# Antibody variants against a Roseovarius STAS domain protein

The starting design is an antibody Fv that sits across the N-terminal stretch of its target, a STAS domain protein from Roseovarius. Both chains touch that stretch, and the heavy-chain loops also reach over the neighbouring strands. The structures are predicted, and each effect comes from comparing computed interfaces, with nothing measured.

Target sequence: MTKKLPLTGDLKIASADDLAQQLNTALTNGDVTLCTKKLVSIDAASLQVLLSAFKTAQGLAHRFAVDMPSGSVLETALDRIALLPLAVVENGVLVGINSVQTRQVAA

Starting design: VH: EVQLVESGGGLVQPGGSLRLSCAASGFTFSDYWMNWVRQAPGKGLEWVGQIEKLGKSSTTHYAESVKGRFTISRDDSKNSLYLQMNSLKTEDTAVYYCAREDLEDSYPIDYWGQGTTVTVSS VL: DIVMTQTPLSLSVTPGQPASISCKSSQSLQPGKDYSLLNWVLQKPGQSPQRLIYEASNRASGVPDRFSGSGSGTDFTLKISRVEAEDVGVYYCMQGLRGVTFGQGTKLEIK

Numbering runs sequentially along each chain, without an antibody numbering scheme. Binder residues are marked heavy or light.

Light L97 pairs its backbone with that of target K4 and, with light R98, lies against target K3. Heavy W33 and L103 flank target K4, while heavy E101 forms a salt bridge to it. Further salt bridges join heavy E52 to target R63, heavy K53 to target D67, and light E55 to target K38. Each trial makes one or two swaps in the template, meaning the best design so far, and is compared with it.

## CDR-L1 and CDR-H3 around target K37 and K38

Trial 1 swaps Y to E at light position 35, in CDR-L1, where the tyrosine rests against target P6, T8 and K38. The predicted effect is positive, and the variant becomes the template. The glutamate has no steady target contact, but light D34 gains a hydrogen bond to target T8 and light L37 meets target P6. Light P31 loses its backbone hydrogen bond to target Q22. Removing the ring may let its neighbours settle closer to the target.

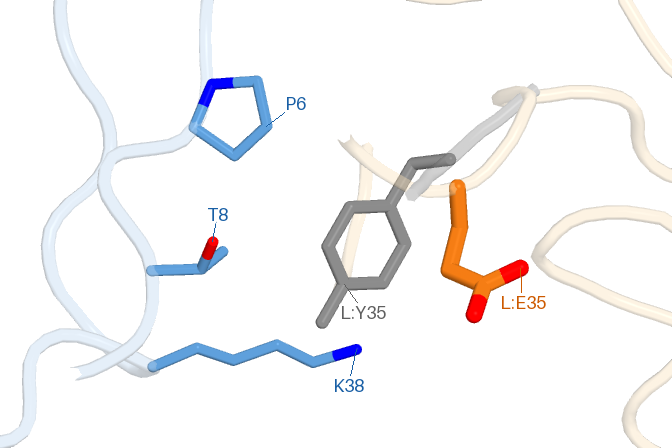
Y to E at light position 35, with the old side chain in gray, the new one in orange, and target P6, T8 and K38 in blue. These views use one predicted model apiece and draw its polar contacts as dashes; the text counts only contacts that most of the models share.

Trial 2 swaps P to S at heavy position 108, a CDR-H3 residue with no steady hold on the target. The predicted effect is positive here too, so serine is carried forward. It makes no lasting contact either, yet heavy D105 gains a salt bridge and a backbone hydrogen bond to target K38, and light P31 regains its bond to target Q22. Heavy E104 leaves target D67. Proline restricts the backbone, so replacing it plausibly lets the loop take a better-fitting shape.

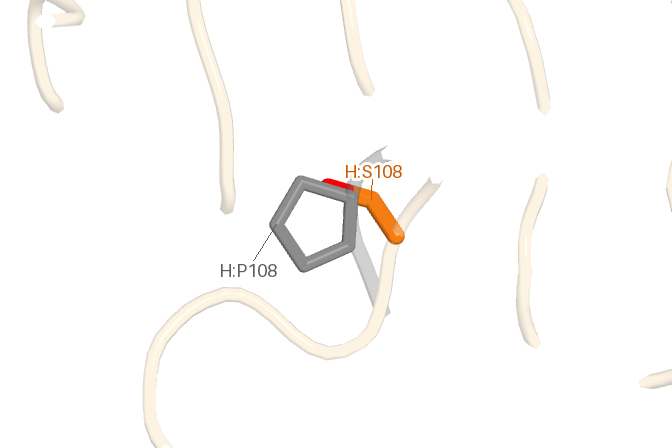
P to S at heavy position 108, with no target residue near enough to draw.

Trial 3 combines E to D at heavy position 101 with D to E at heavy position 105. The old residues form salt bridges to target K4 and K38, respectively. Together the swaps have a positive predicted effect, and both enter the template. Heavy D101 keeps the bridge to target K4, while the longer heavy E105 bridges to target K37 and retains the backbone hydrogen bond to target K38. Heavy L103 adds contact with target T33 and D67, and heavy E104 bonds to the backbone of target K37. Charge is unchanged, so reach probably matters, though neither swap can be credited alone.

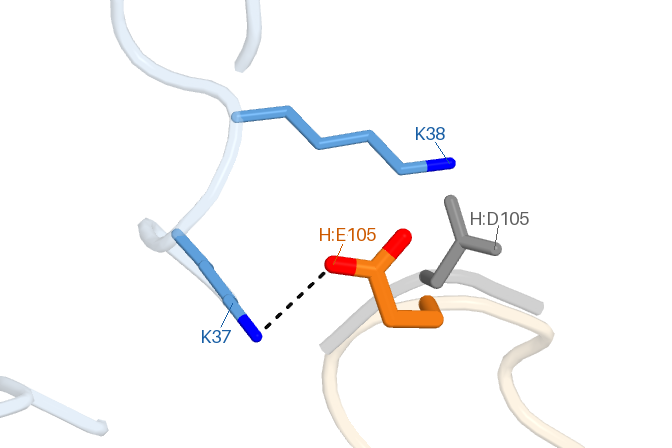
D to E at heavy position 105, beside target K37 and K38.

## The light-chain loops along the first strand and nearby helix

Trial 4 swaps G to T at light position 96, in CDR-L3, where glycine makes a backbone hydrogen bond to target K4. The predicted effect is positive, and threonine joins the template. That bond persists, light P31 gains a backbone hydrogen bond to target K3 and contact with target L5, and light D34 meets target P6. Hydrogen bonds from heavy E104 to target K37 and heavy Y107 to target K4 drop out. A small side chain may steady a loop that glycine leaves flexible.

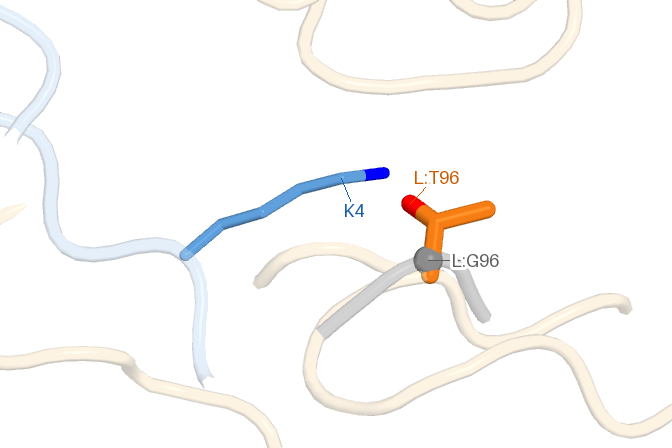
G to T at light position 96, next to target K4.

Trial 5 swaps K to N at light position 33, whose lysine only grazes target D18 and Q22 on the helix. The predicted effect is neutral, and the template stays. Asparagine forms a hydrogen bond to target D18, but light P31 loses its bond to target K3 and heavy E104 leaves target D67. The gain and the losses may cancel.

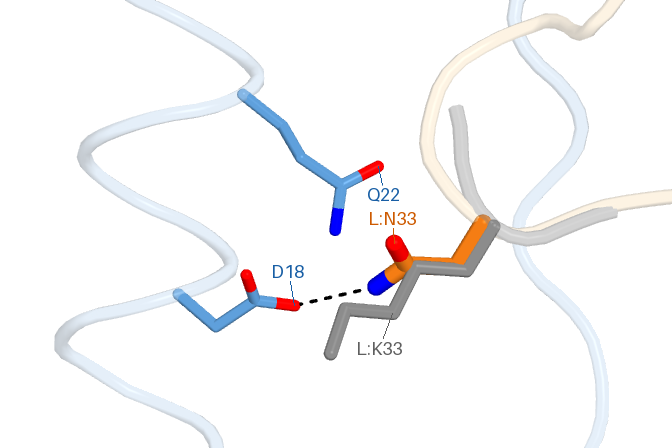
K to N at light position 33, with target D18 and Q22.

Trial 6 swaps P to A at light position 31. The proline lies against target L5 and P6 and makes a backbone hydrogen bond to target K3. The prediction is essentially unchanged, so proline remains. Alanine keeps only the contact with target P6, while light E35 takes over from light D34 at target P6 and T8. This loop seems able to redistribute its contacts at little cost.

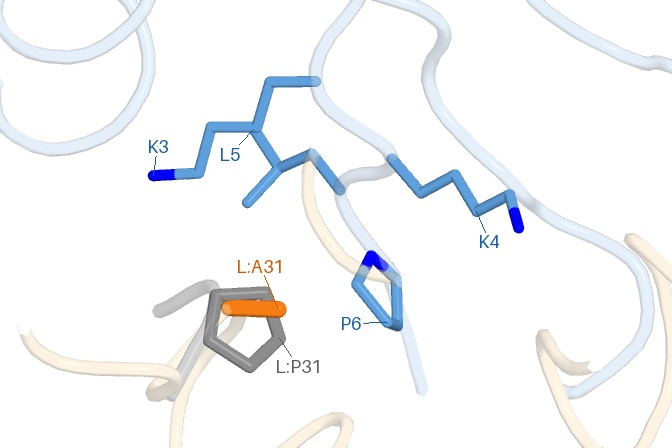
P to A at light position 31, along target K3, K4, L5 and P6.

Trial 7 swaps T to Q at light position 96, where threonine holds the backbone hydrogen bond to target K4. The predicted effect is negative, and the template keeps threonine. Glutamine loses the bond and only brushes target K4, and light D34 comes off target P6. The longer side chain probably fits poorly where the backbone approaches the strand.

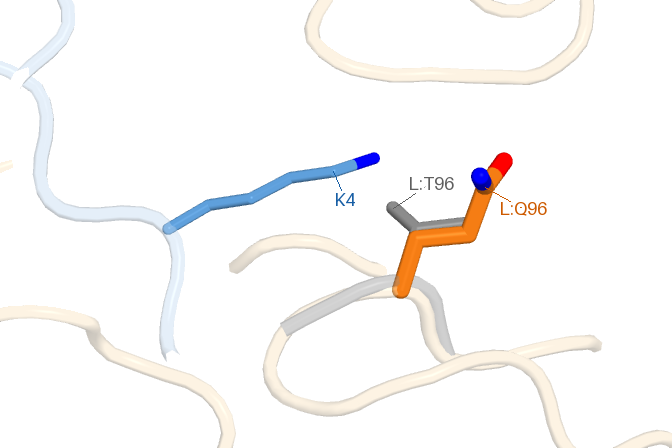
T to Q at light position 96, next to target K4.

Trial 8 pairs K to S at heavy position 56 with L to R at light position 97. The lysine scarcely reaches target E90, while the leucine lies against target K3 and pairs backbones with target K4. A strongly negative predicted effect leaves both swaps behind. Serine makes a backbone hydrogen bond to target E90. Arginine keeps the leucine's contacts but puts positive charge beside target K3. Light P31 and T96 lose their bonds to the strand, and light R98 shifts from target K3 to M1. Repulsion is a plausible cause, although the pair does not isolate it.

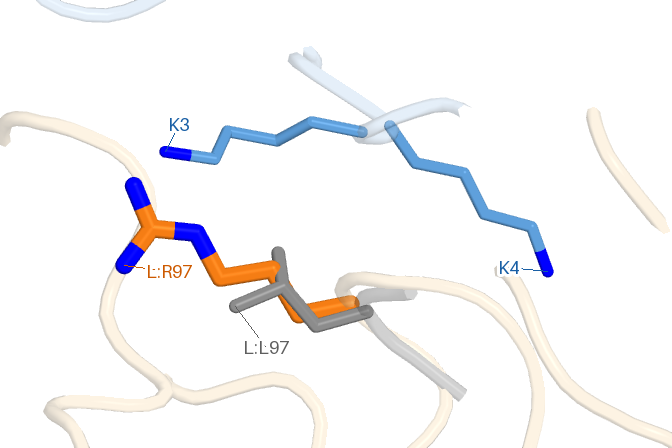
L to R at light position 97, with target K3 and K4.

Trial 9 swaps G to E at heavy position 55 and K to D at light position 33. The glycine skims target E90 and N91, and the lysine skims target D18 and Q22. The predicted effect is neutral, and neither is kept. The glutamate finds no steady partner, and the aspartate only grazes target Q22. Heavy E105 trades its bridge to target K37 for contact with target K38. Both swapped positions appear peripheral.

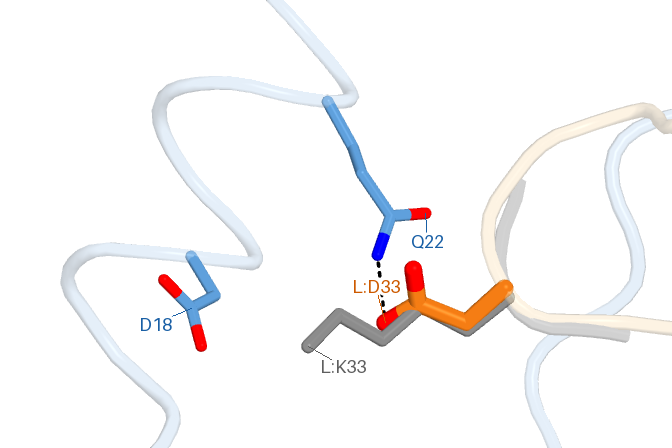
K to D at light position 33, with target D18 and Q22.

Trial 10 swaps T to V at light position 96 and L to I at light position 97. Both old residues make backbone hydrogen bonds to target K4, and the leucine also touches target K3. The predicted effect is strongly negative, so the template stands. The new residues preserve those contacts, but heavy L103 leaves target T33 and D67, and light P31 loses its bond to target K3. The local contacts do not explain so large a drop. Loss of the threonine hydroxyl or added branching near the backbone could contribute.

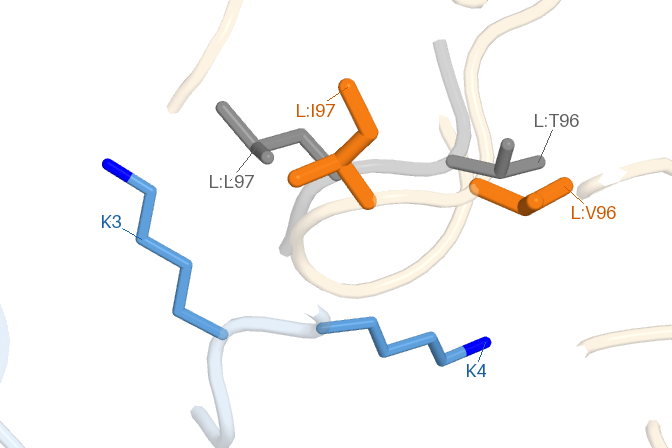
T to V at light position 96 and L to I at light position 97, against target K3 and K4.

Trial 11 swaps D to W at light position 34 and L to Y at light position 97. The aspartate touches target P6 and hydrogen-bonds to target T8, while the leucine sits along target K3 and K4. The pair comes out negative in prediction and is dropped. Tryptophan lies against target L7 and Q22 instead. Tyrosine keeps the backbone pairing and leans on both target lysines, but light P31 loses its bond to target K3. Either large ring may displace the light-chain loops.

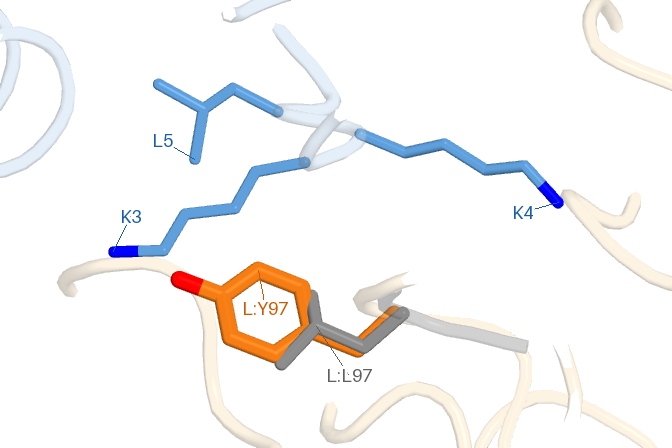
L to Y at light position 97, with target K3, K4 and L5.

## Charged binder residues facing target D67, T8 and K3

Trial 12 swaps K to L at heavy position 53, in CDR-H2. The lysine forms a salt bridge with target D67 and rests on target V93. The predicted effect is strongly negative, and lysine stays. The antibody is modelled in a different pose, with leucine only glancing off target K3, K4 and L5. Leucine cannot replace the charge pair, which suggests that the bridge helps set the binder's orientation.

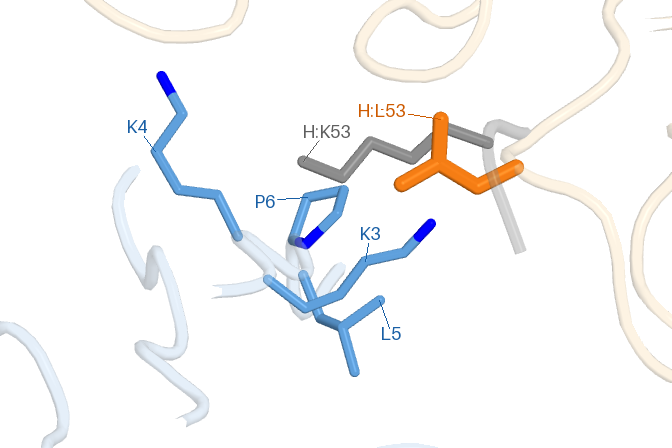
K to L at heavy position 53, with the old binder laid onto the new pose near target K3, K4, L5 and P6.

Trial 13 swaps D to H at light position 34, where aspartate contacts target P6 and bonds to target T8. With a neutral predicted effect, the template is unchanged. Histidine still touches target P6 but lacks the hydrogen bond. Heavy E104 gains contact with target P69, and light P31 loses its bond to target K3. Neither lost bond appears essential.

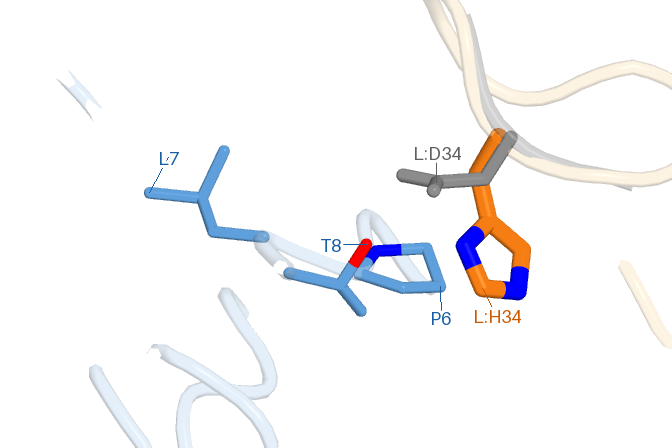
D to H at light position 34, beside target P6, L7 and T8.

Trial 14 combines T to L at light position 96 with R to E at light position 98. The threonine has its backbone bond to target K4, and the arginine lies against target K3 despite their like charges. The predicted effect is large and negative, and neither swap is retained. Glutamate forms a salt bridge with target K3, but leucine hardly reaches target K4. Heavy L103 leaves target T33 and D67, and heavy E104 also leaves the latter. Crowding at light position 96 would fit the glutamine result, though the charge reversal is never tested alone.

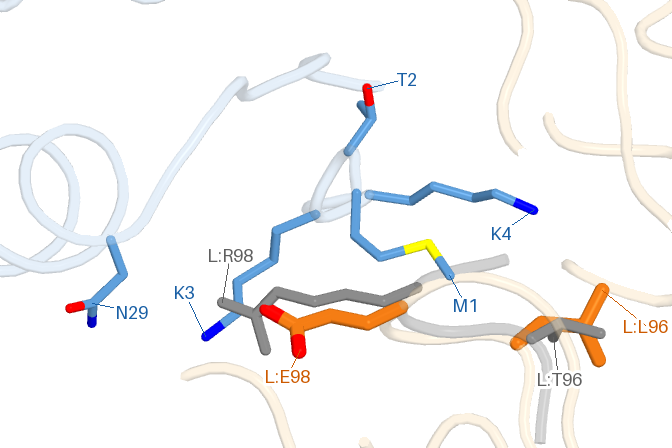
T to L at light position 96 and R to E at light position 98, with target M1 through K4 and N29.

## The target's N-terminus and the surface around R63 and N91

Trial 15 swaps T to M at heavy position 59, which rests against target R63. The predicted effect is neutral, so threonine remains. Methionine keeps that contact, and heavy S57 gains a hydrogen bond to target E90. Heavy E52 and H61 lose their bonds to target T2, and light D34 leaves target P6. There seems to be room for a longer side chain, without net benefit.

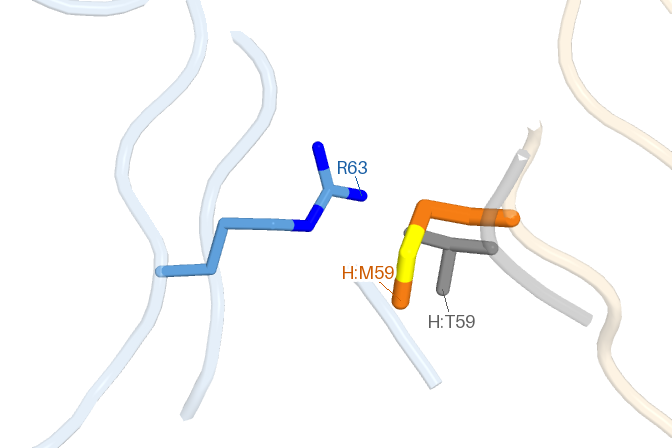
T to M at heavy position 59, next to target R63.

Trial 16 swaps E to S at heavy position 52 and E to T at heavy position 105. The first glutamate hydrogen-bonds to target T2, and the second has a salt bridge to target K37 and a backbone bond to target K38. The predicted effect is strongly negative, and both glutamates stay. The variant cannot be placed reliably on the target, so its contacts cannot be read. Removing two acids facing a lysine-rich surface may weaken the predicted attraction, but their separate roles are unresolved.

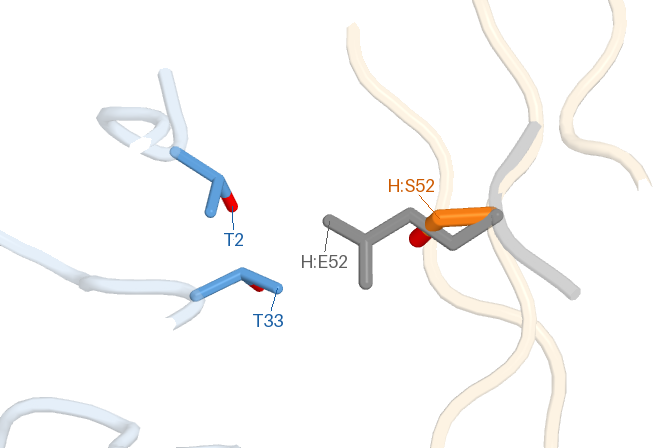
E to S at heavy position 52, with the variant laid onto the earlier design's pose near target T2 and T33.

Trial 17 swaps G to R at light position 99, where glycine lightly brushes target M1 and T2. The swap has a strongly negative predicted effect and is not kept. Arginine settles against target M1, while light D34 leaves target P6 and light E55 loses its salt bridge to target K38. Its bulk or charge may shift the light chain, or the loop may need glycine's backbone freedom.

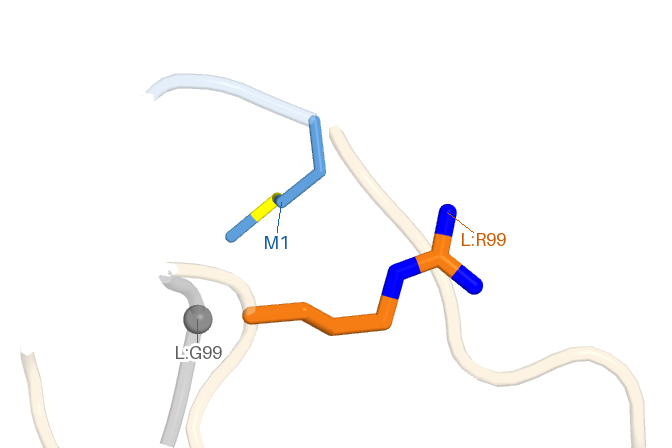
G to R at light position 99, beside target M1.

Trial 18 swaps S to I at heavy position 30, in CDR-H1, where serine makes a backbone hydrogen bond to target N91. The predicted effect is neutral, and serine stays. Isoleucine keeps the bond and also leans on target N91. Extra hydrophobic contact with this polar loop residue apparently adds little.

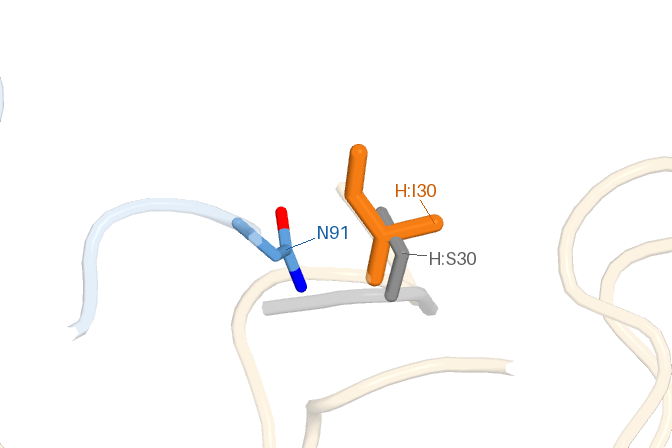
S to I at heavy position 30, next to target N91.

## The whole interface

The best design is the template from trial 4, which ranks far above the start in prediction. It carries Y to E at light position 35, G to T at light position 96, E to D at heavy position 101, D to E at heavy position 105, and P to S at heavy position 108. Its interface is modelled with confidence.

Final design: VH: EVQLVESGGGLVQPGGSLRLSCAASGFTFSDYWMNWVRQAPGKGLEWVGQIEKLGKSSTTHYAESVKGRFTISRDDSKNSLYLQMNSLKTEDTAVYYCARDDLEESYSIDYWGQGTTVTVSS VL: DIVMTQTPLSLSVTPGQPASISCKSSQSLQPGKDESLLNWVLQKPGQSPQRLIYEASNRASGVPDRFSGSGSGTDFTLKISRVEAEDVGVYYCMQTLRGVTFGQGTKLEIK

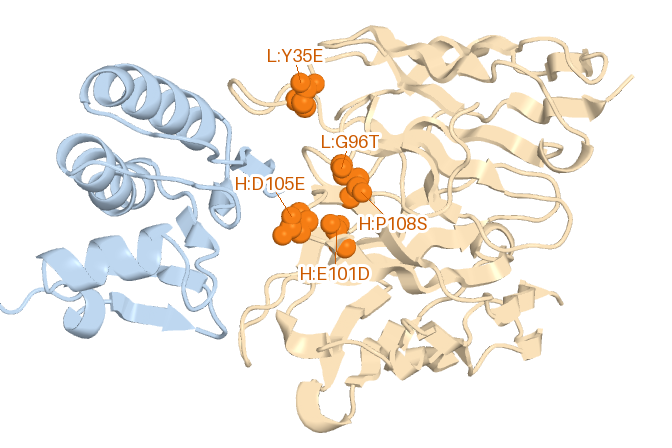
The final complex, with the target in pale blue, the binder in pale orange, and side chains that differ from the start as orange spheres.

The predictions favor a binder that holds the target's first strand through backbone hydrogen bonds and meets its lysines with acids. In CDR-L3, that means small, polar threonine at light position 96, leucine at 97 and glycine at 99. The case for leucine is less direct, because every replacement comes with a second swap. Heavy D101, heavy E105 and light E55 pair with target K4, K37 and K38, respectively, while heavy position 53 favors a positive side chain for target D67. Heavy W33, W47, L54, L103 and Y107 supply aromatic and aliphatic packing, though no trial varies them.

Residues without steady contacts also matter: serine is favored over proline at heavy position 108, and glutamate over tyrosine at light position 35, probably through loop shape. The swaps tried at light positions 31 and 33 and heavy positions 30, 55 and 59 make little difference. The predictions disfavor longer side chains at light position 96, arginine at light position 99, leucine in place of heavy K53, and removing the acids at heavy positions 52 and 105 together.